# Antibody Mutations at the Surface of a DUF3617 Family Protein

The surface covered by the binder was a set of β-strands bordered by loops and a helical stretch. It mixed small and hydrophobic side chains with polar groups and several arginines. The target was a DUF3617 family protein from Erythrobacteraceae, and the binder was an antibody Fv. All structures and binding effects described here were predicted, not measured.

Target sequence: MLAALLTLIAAQFDPGAPLTGQFDGTCLYPETLRERAEGDNLVTCNRVTVDDKGIVFASRSWGVRMRFSGTFEGDRMTVTSIAGRNGEQVEARGTCQIYYANEEVSTIACTAIAHGRAHLANFVVSRL

Starting binder: VH: EVTLKESGPALVKPTQTLTLTCTFSGFSLSDDVVIAGWIRQPPGKALEWLANILTERFKLYNPSLKNRLTISKDTSKNQVVLTMTNMDPVDTATYYCARIEGFELAVWGQGTMVTVSS VL: DIQMTQSPSSLSASVGDRVTITCLASEDIHNFFAWYQQKPGKAPKLLIYAASKLQSGVPSRFSGSGSGTDYTLTISSLQPEDFATYYCQQSIPFLVTFGGGTKVEIK

In silico complex, binder last:
């Protein structure tokens, strides 16, 4: 048990491996972008979960809002599919990027285009 | 490797409409998955962002110029097109197109110089 | 609108010098921040994305740092090919503002 936990902590500091974990915060967007956006263009969220297969933007109250799935290379994921609240997986193309400040995750952002619709997610971690 | 090339008139008269075309090579613009933008630079001055296109339904414009700009994709010609109305001598600049990778302007065209004068 | 204040507007330096360029955003831009290099008569070239990540093919003497509103580009040991104009850029997603530029000249 303890050795397995220490192994997970060590893997999180490997710059070549994808970060895994759960983060609390808020999906934030500038006013100009919110005014332009329509429908589900902008993902609303207050929690993000990252694992080796994807990035899940969720509401603690309402569950999953959007999952972006794909292949990581370091802290960047090439998106190959998305799934909304109903869990229906659709083919998509896009990019997610994990951002760091002071060696800690500060922001997780994704874009994806599916069926001619853009989906943007910009999550800012609440540390303080 | 992906390359971009701007084309359009070198000289435009005041009040005319400018149409610029960015042609992609080494990559297909089929489907609405390519995110692209336009940037200009007046001689000796800083870069100024004009517009980005994510999809035909999701376009973003520089707020100070939004009433003069239209950006679109023409996937049949592998092109992104910018139209700017009511040109003025202050719009004299080199115009660049760029492809956005992730969230940054990663691949730029060589630029095309547009002079606005009588 | 987010304003980007880049300083200095120009500087003179010698080969081997450490050079630092600063950009201040008018509000928190959450590391949606990039640095570009532009040589005379050429298109800009992306150097740093996500505030601190080197673009492929960029020499390791370039580094970016900062968060929130304050961002810095550092060239640890200036080389002859580094004399250029440098631009910072915020892009909270896809709404773009450039800084005014910093011309780095040979001393």
């Amino acid at each position: 048990m303890l050795a397995a936990l220490l192994t997970l902590i060590a893997a999180q500091f490997d710059p070549g491996a994808p970060l895994t974990g759960q983060f609390d915060g808020t999906c934030l967007y500038p006013e100009t972008l919110r005014e332009r956006a329509e429908g589900d263009n902008l993902v609303t969220c207050n929690r993000v979960t990252v694992d080796d297969k994807g990035i899940v933007f969720a509401s603690r109250s309402w569950g999953v809002r959007m999952r972006f799935s794909g292949t990581f290379e370091g802290d960047r994921m090439t998106v190959t599919s998305i799934a909304g609240r109903n869990g229906e997986q659709v083919e998509a193309r896009g990019t997610c990027q994990i951002y760091y400040a002071n060696e800690e995750v500060s922001t997780i952002a994704c874009t994806a285009i599916a069926h001619g619709r853009a989906h943007l997610a910009n999550f800012v971690v609440s540390r303080l | 490797e992906v390359t971009l090339k701007e084309s359009g008139p070198a000289l435009v008269k005041p009040t005319q409409t400018l149409t610029l075309t960015c042609t992609f090579s080494g990559f297909s613009l089929s489907d609405d998955v390519v995110i692209a933008g336009w940037i200009r630079q007046p001689p000796g001055k800083a870069l100024e962002w004009l517009a980005n296109i994510l999809t035909e339904r999701f376009k973003l414009y520089n707020p100070s110029l939004k009433n003069r700009l239209t950006i679109s994709k023409d996937t049949s010609k592998n092109q992104v097109v910018l139209t700017m109305t009511n040109m003025d001598p202050v719009d004299t600049a080199t115009y660049y197109c760029a492809r956005i990778e992730g969230f940054e302007l990663a691949v730029w065209g060589q630029g095309t110089m547009v002079t606005v004068s009588s | 609108d987010i304003q980007m204040t880049q300083s200095p507007s120009s500087l003179s330096a010698s080969v081997g010098d450490r050079v630092t360029i600063t950009c201040l955003a008018s509000e928190d831009i959450h590391n949606f921040f990039a640095w570009y290099q532009q040589k005379p008569g050429k298109a800009p070239k992306l150097l740093i994305y996500a505030a601190s990540k080197l673009q492929s093919g960029v020499p390791s003497r370039f580094s970016g740092s900062g968060s929130g509103t304050d961002y810095t580009l550092t060239i640890s040991s200036l080389q002859p090919e580094d004399f250029a104009t440098y631009y910072c850029q915020q892009s909270i997603p896809f709404l773009v503002t450039f800084g005014g530029g910093t011309k780095v000249e040979i001393k």

Numbering runs sequentially along each chain, without an antibody numbering scheme. Binder residues are labelled heavy or light, and all others belong to the target. Each round was made from, and compared with, the template, meaning the best design so far.

## Round 1: heavy F58D + heavy G102Q

Predicted affinity was lower with heavy F58D + heavy G102Q. In CDR-H2, heavy Phe58 had spanned helix and strand, contacting Leu33, Arg36, Ala37, Asn41, Ala118 and Leu120. Aspartate formed a salt bridge with Arg117 and a hydrogen bond to the Ala118 backbone, but left the helix. In CDR-H3, heavy Gln102 rested against Thr95, which glycine had only grazed, and the binder shifted. The polar gains perhaps failed to repay the lost packing, although neither mutation was isolated.

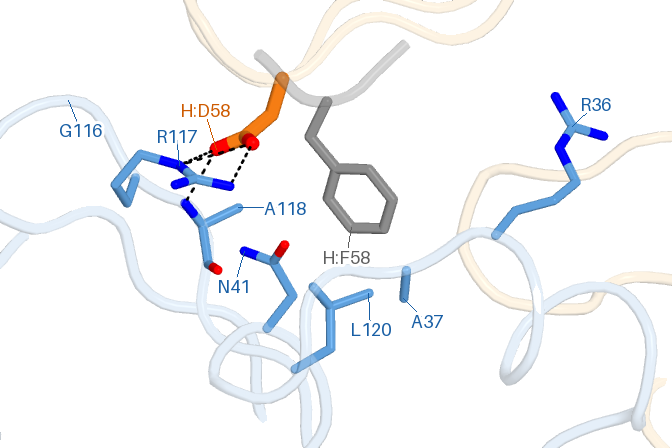
Heavy F58D near target Arg36, Arg117 and Ala118, with the old side chain gray, the new one orange and target residues blue. Only one of the repeated predictions is pictured each time, with dashes for its possible hydrogen bonds; a bond that most other predictions lack is treated as absent in the text.

## Round 2: heavy L54G + heavy F58W

The pair heavy L54G + heavy F58W was far inferior by the score. Both original CDR-H2 residues had touched Ala118. Glycine removed one side chain while tryptophan enlarged the other, but the variant could not be placed reliably, so its contacts were unknown.

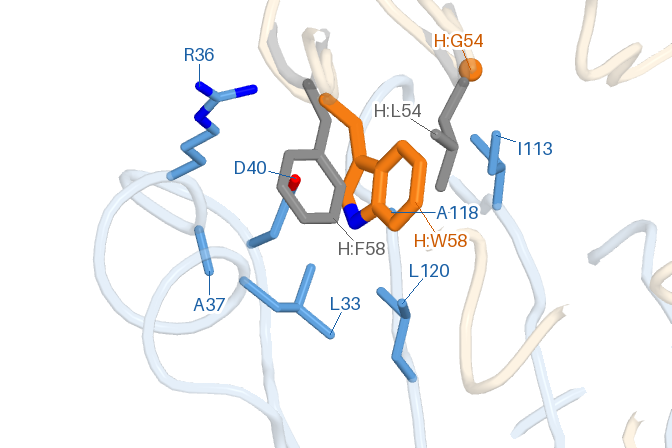
Heavy L54G + heavy F58W with target Leu33, Ile113, Ala118 and Leu120.

## Round 3: heavy T55S + light H30G

Combining heavy T55S + light H30G gave much lower predicted affinity. Heavy Thr55 in CDR-H2 had fitted against Ile113, Gly116, Arg117 and Ala118, whereas serine, one methyl group smaller, only brushed Gly116 and Ala118. In CDR-L1, glycine gave up the contact of light His30 with Val124. The binder shifted, plausibly because it lost support at two separate places.

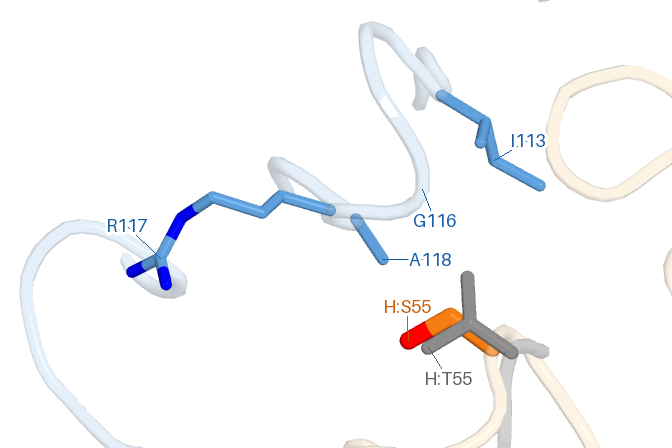
Heavy T55S beside target Ile113, Gly116, Arg117 and Ala118.

## Round 4: light A50F

Light A50F was far inferior to the template by the score. Both alanine and phenylalanine lay against Tyr99 from this CDR-L2 position, so the contacts did not explain the drop. The space may have suited only a small side chain.

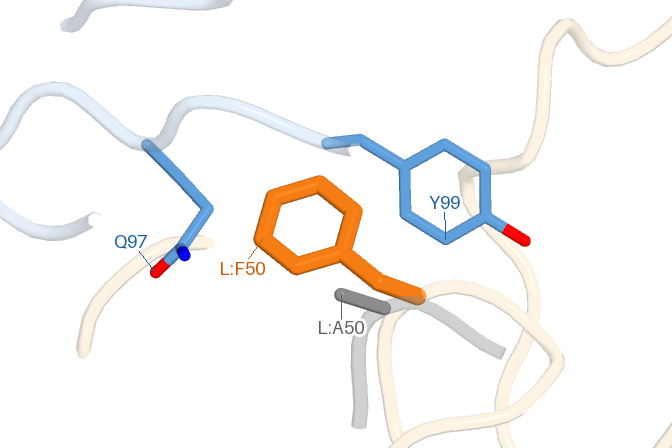
Light A50F beside target Gln97 and Tyr99.

## Round 5: heavy F58Y

Heavy F58Y lowered predicted affinity. Tyrosine kept Leu33, Ala37 and Ala118 but lost Arg36, Asn41 and Leu120, and heavy Leu60 also parted from Arg36. The added hydroxyl probably kept the ring from sitting as phenylalanine had.

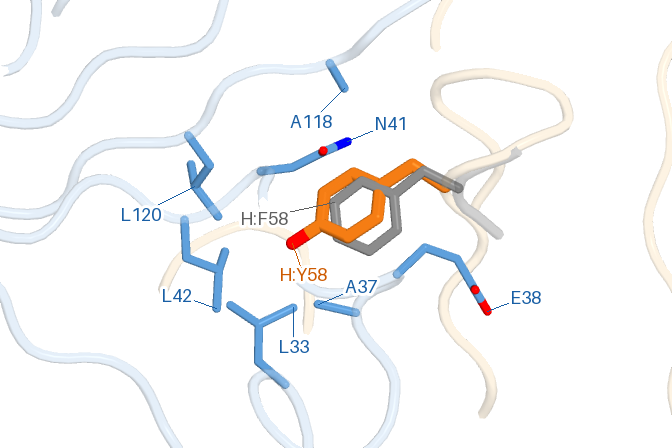
Heavy F58Y among target Leu33, Ala37, Asn41 and Leu120.

## Round 6: light F94I

With light F94I, the design was inferior by the score. Light Phe94 in CDR-L3 had covered the strand residues Thr111 and Leu120, while isoleucine touched Leu33 instead. Hydrophobicity alone seemed insufficient without the reach and flat face of the ring.

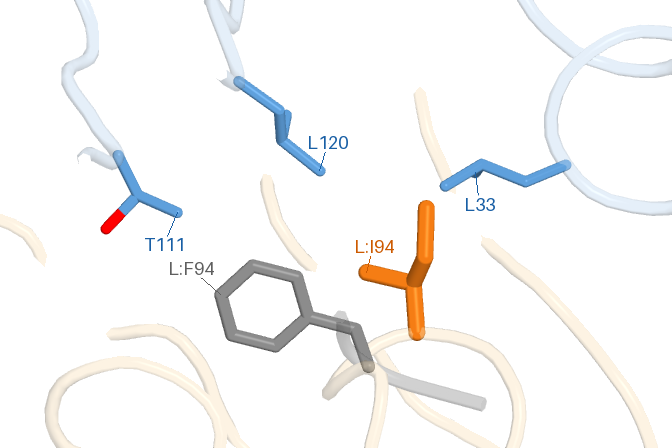
Light F94I with target Leu33, Thr111 and Leu120.

## Round 7: heavy F103M + heavy E104R

Predicted affinity was much lower for heavy F103M + heavy E104R, both in CDR-H3. Heavy Phe103 had lain across Gln97, Ala109, Cys110 and Thr111, and heavy Glu104 had formed a salt bridge with Arg76. No dependable arrangement emerged for the variant. Losing the ring, or putting a positive charge near Arg76, could each have contributed.

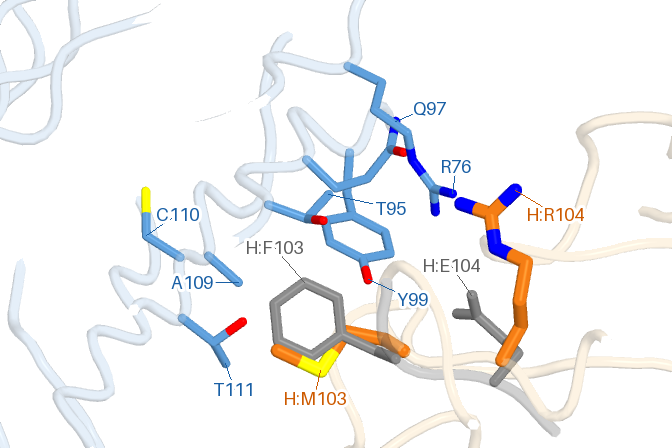
Heavy F103M + heavy E104R, overlaid on the template's pose, with target Arg76, Gln97 and Thr111.

## Round 8: light H30Y

Light H30Y left predicted affinity about unchanged and was not kept. Tyrosine preserved the Val124 contact and added Leu28, while heavy Phe58 lost Asn41. Reaching more surface locally brought no clear overall benefit.

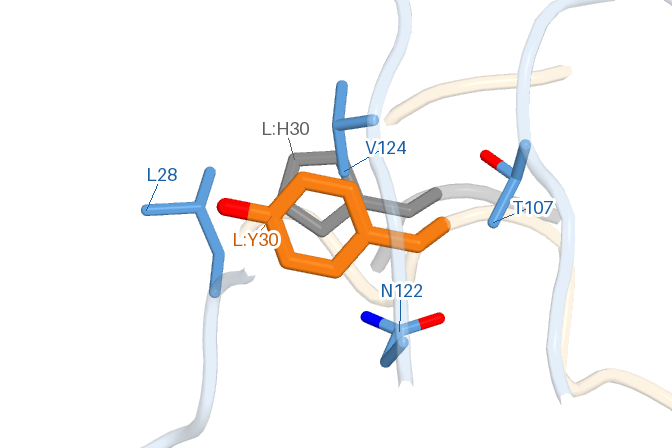
Light H30Y near target Leu28 and Val124.

## Round 9: heavy F58A

By the score, heavy F58A was far inferior. Alanine surrendered all of the ring's contacts and touched only Asp40. Read alongside the tyrosine variant, this suggested that the site needed substantial nonpolar bulk of a particular shape.

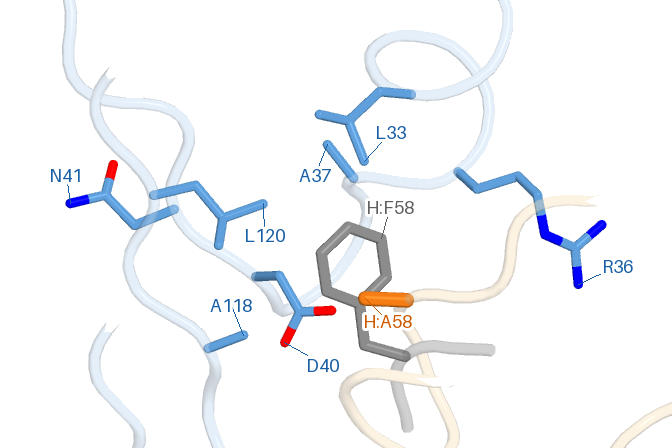
Heavy F58A with target Leu33, Asp40, Ala118 and Leu120.

## Round 10: light F32H

Light F32H gave higher predicted affinity and became the template. In CDR-L1, light Phe32 had contacted Tyr99, Ala109 and Asn122. Histidine still leaned on Tyr99 and made hydrogen bonds to both Tyr99 and Asn122, while light Pro93 gained contact with Asn122. A smaller ring carrying nitrogen atoms apparently matched this partly polar patch better.

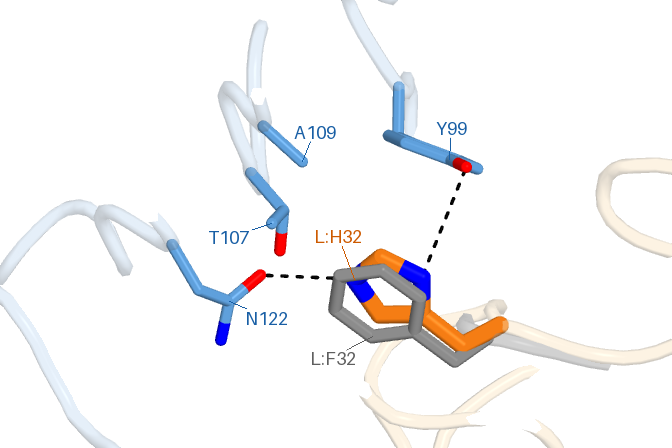
Light F32H among target Tyr99, Thr107, Ala109 and Asn122.

## Round 11: heavy F103W

Heavy F103W was inferior by the score to the new template. Tryptophan added Thr95 and Cys96 and hydrogen-bonded to Thr111, but heavy Leu54 lost Leu120 and heavy Thr55 lost Ala118. Accommodating the larger ring may have loosened CDR-H2, outweighing the local gains.

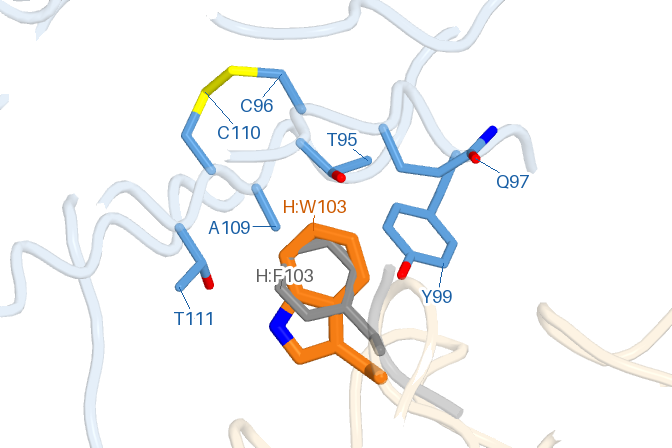
Heavy F103W with target Thr95, Cys96, Gln97 and Thr111.

## Round 12: light P93M

Light P93M was superior by the score and joined light F32H in the template. Proline in CDR-L3 had touched Asn122, whereas methionine extended to Leu28, Tyr29 and Pro30. Its long, flexible, nonpolar side chain probably fitted that stretch well. Other contacts rearranged too: light His30 exchanged Val124 for a hydrogen bond with Ser106, light His32 lost its hydrogen bond to Tyr99, and heavy Phe58 lost Leu33.

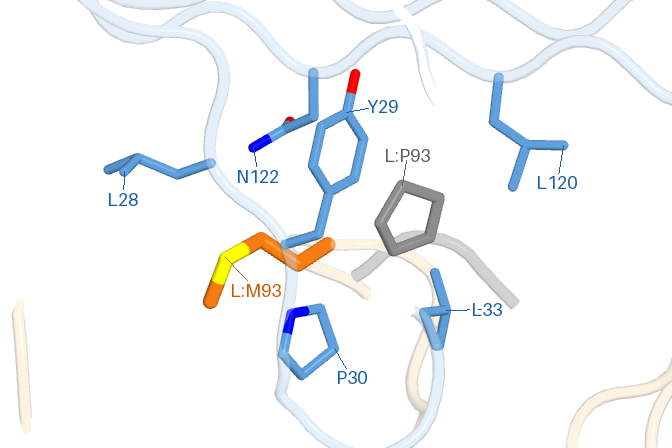
Light P93M near target Leu28, Tyr29, Pro30 and Asn122.

## Round 13: heavy D32S

Heavy D32S was about level by the score, so the template stayed. Neither side chain at this CDR-H1 position made lasting contact with the target. Nearby heavy Ile35 gained Ile113 without evident benefit.

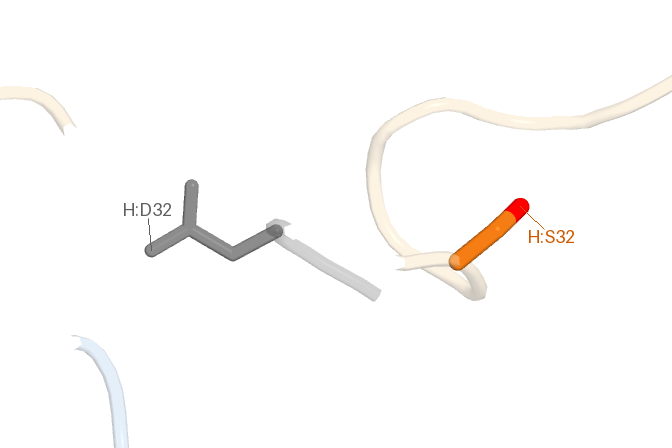
Heavy D32S, with the earlier binder overlaid on the new pose and no target residue close enough to draw.

## Round 14: heavy D31P + light S91N

Predicted affinity was higher with heavy D31P + light S91N, and both were kept. Heavy Asp31 in CDR-H1 had only skimmed Arg93, and proline made no steady contact. Neither did serine or asparagine at light position 91 in CDR-L3. Elsewhere, heavy Ile35 gained Ile113, light Ile92 gained Pro30, and light Met93 traded Leu28 for Leu33, while some other contacts lapsed. An indirect effect on loop shape was plausible, but neither mutation could be credited alone.

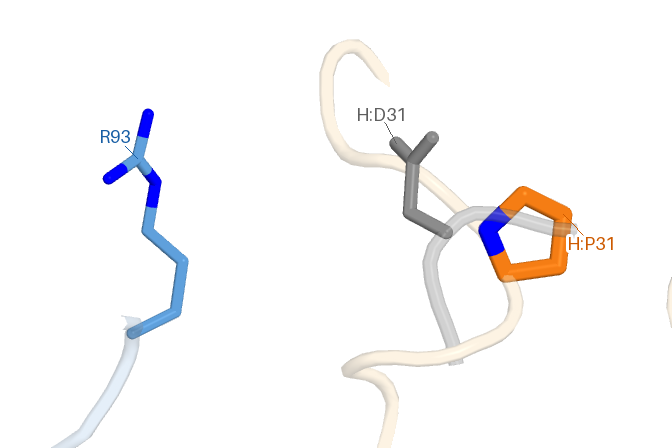
Heavy D31P near target Arg93.

## The final design

The best design carried heavy D31P + light F32H + light S91N + light P93M. It was far superior to the start by the score, and its interface was predicted with confidence.

Final binder: VH: EVTLKESGPALVKPTQTLTLTCTFSGFSLSPDVVIAGWIRQPPGKALEWLANILTERFKLYNPSLKNRLTISKDTSKNQVVLTMTNMDPVDTATYYCARIEGFELAVWGQGTMVTVSS VL: DIQMTQSPSSLSASVGDRVTITCLASEDIHNHFAWYQQKPGKAPKLLIYAASKLQSGVPSRFSGSGSGTDYTLTISSLQPEDFATYYCQQNIMFLVTFGGGTKVEIK

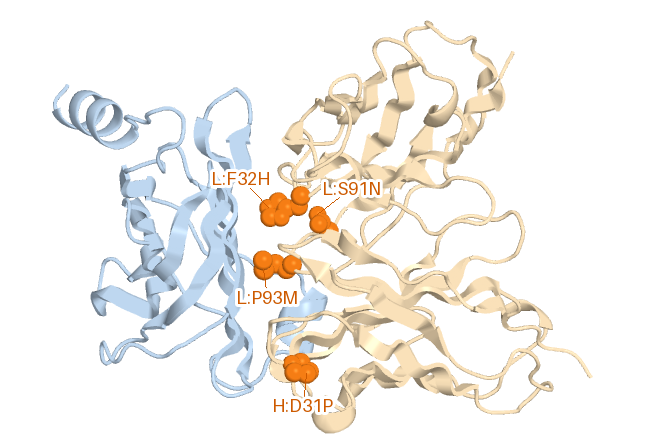
The whole final complex, with the target pale blue, the binder pale orange and side chains that differ from the start as orange spheres.

## What this target wanted from a binder

On the heavy chain, the predictions favored phenylalanine at position 58, between the helix and Ala118 and Leu120, and at position 103, across the strands near Ala109. Heavy Thr55 against Ile113 and heavy Glu104 opposite Arg76 also appeared useful, although each was changed only within a pair.

On the light chain, they favored a small alanine at position 50 and a polar histidine ring at position 32, both against Tyr99. That histidine's hydrogen bond partners varied, ending with Thr107. They also favored aromatic light Phe94 over Thr111 and Leu120, and flexible light Met93, which finally lay between Tyr29, Leu33 and the strand from Leu120 to Asn122.

The predictions disfavored larger rings at heavy positions 58 and 103, a ring at light position 50, and removal of the ring at heavy position 58 or light position 94. Overall, they rewarded side chains that fitted the local space and polarity, and a new salt bridge or hydrogen bond did not guarantee higher predicted affinity.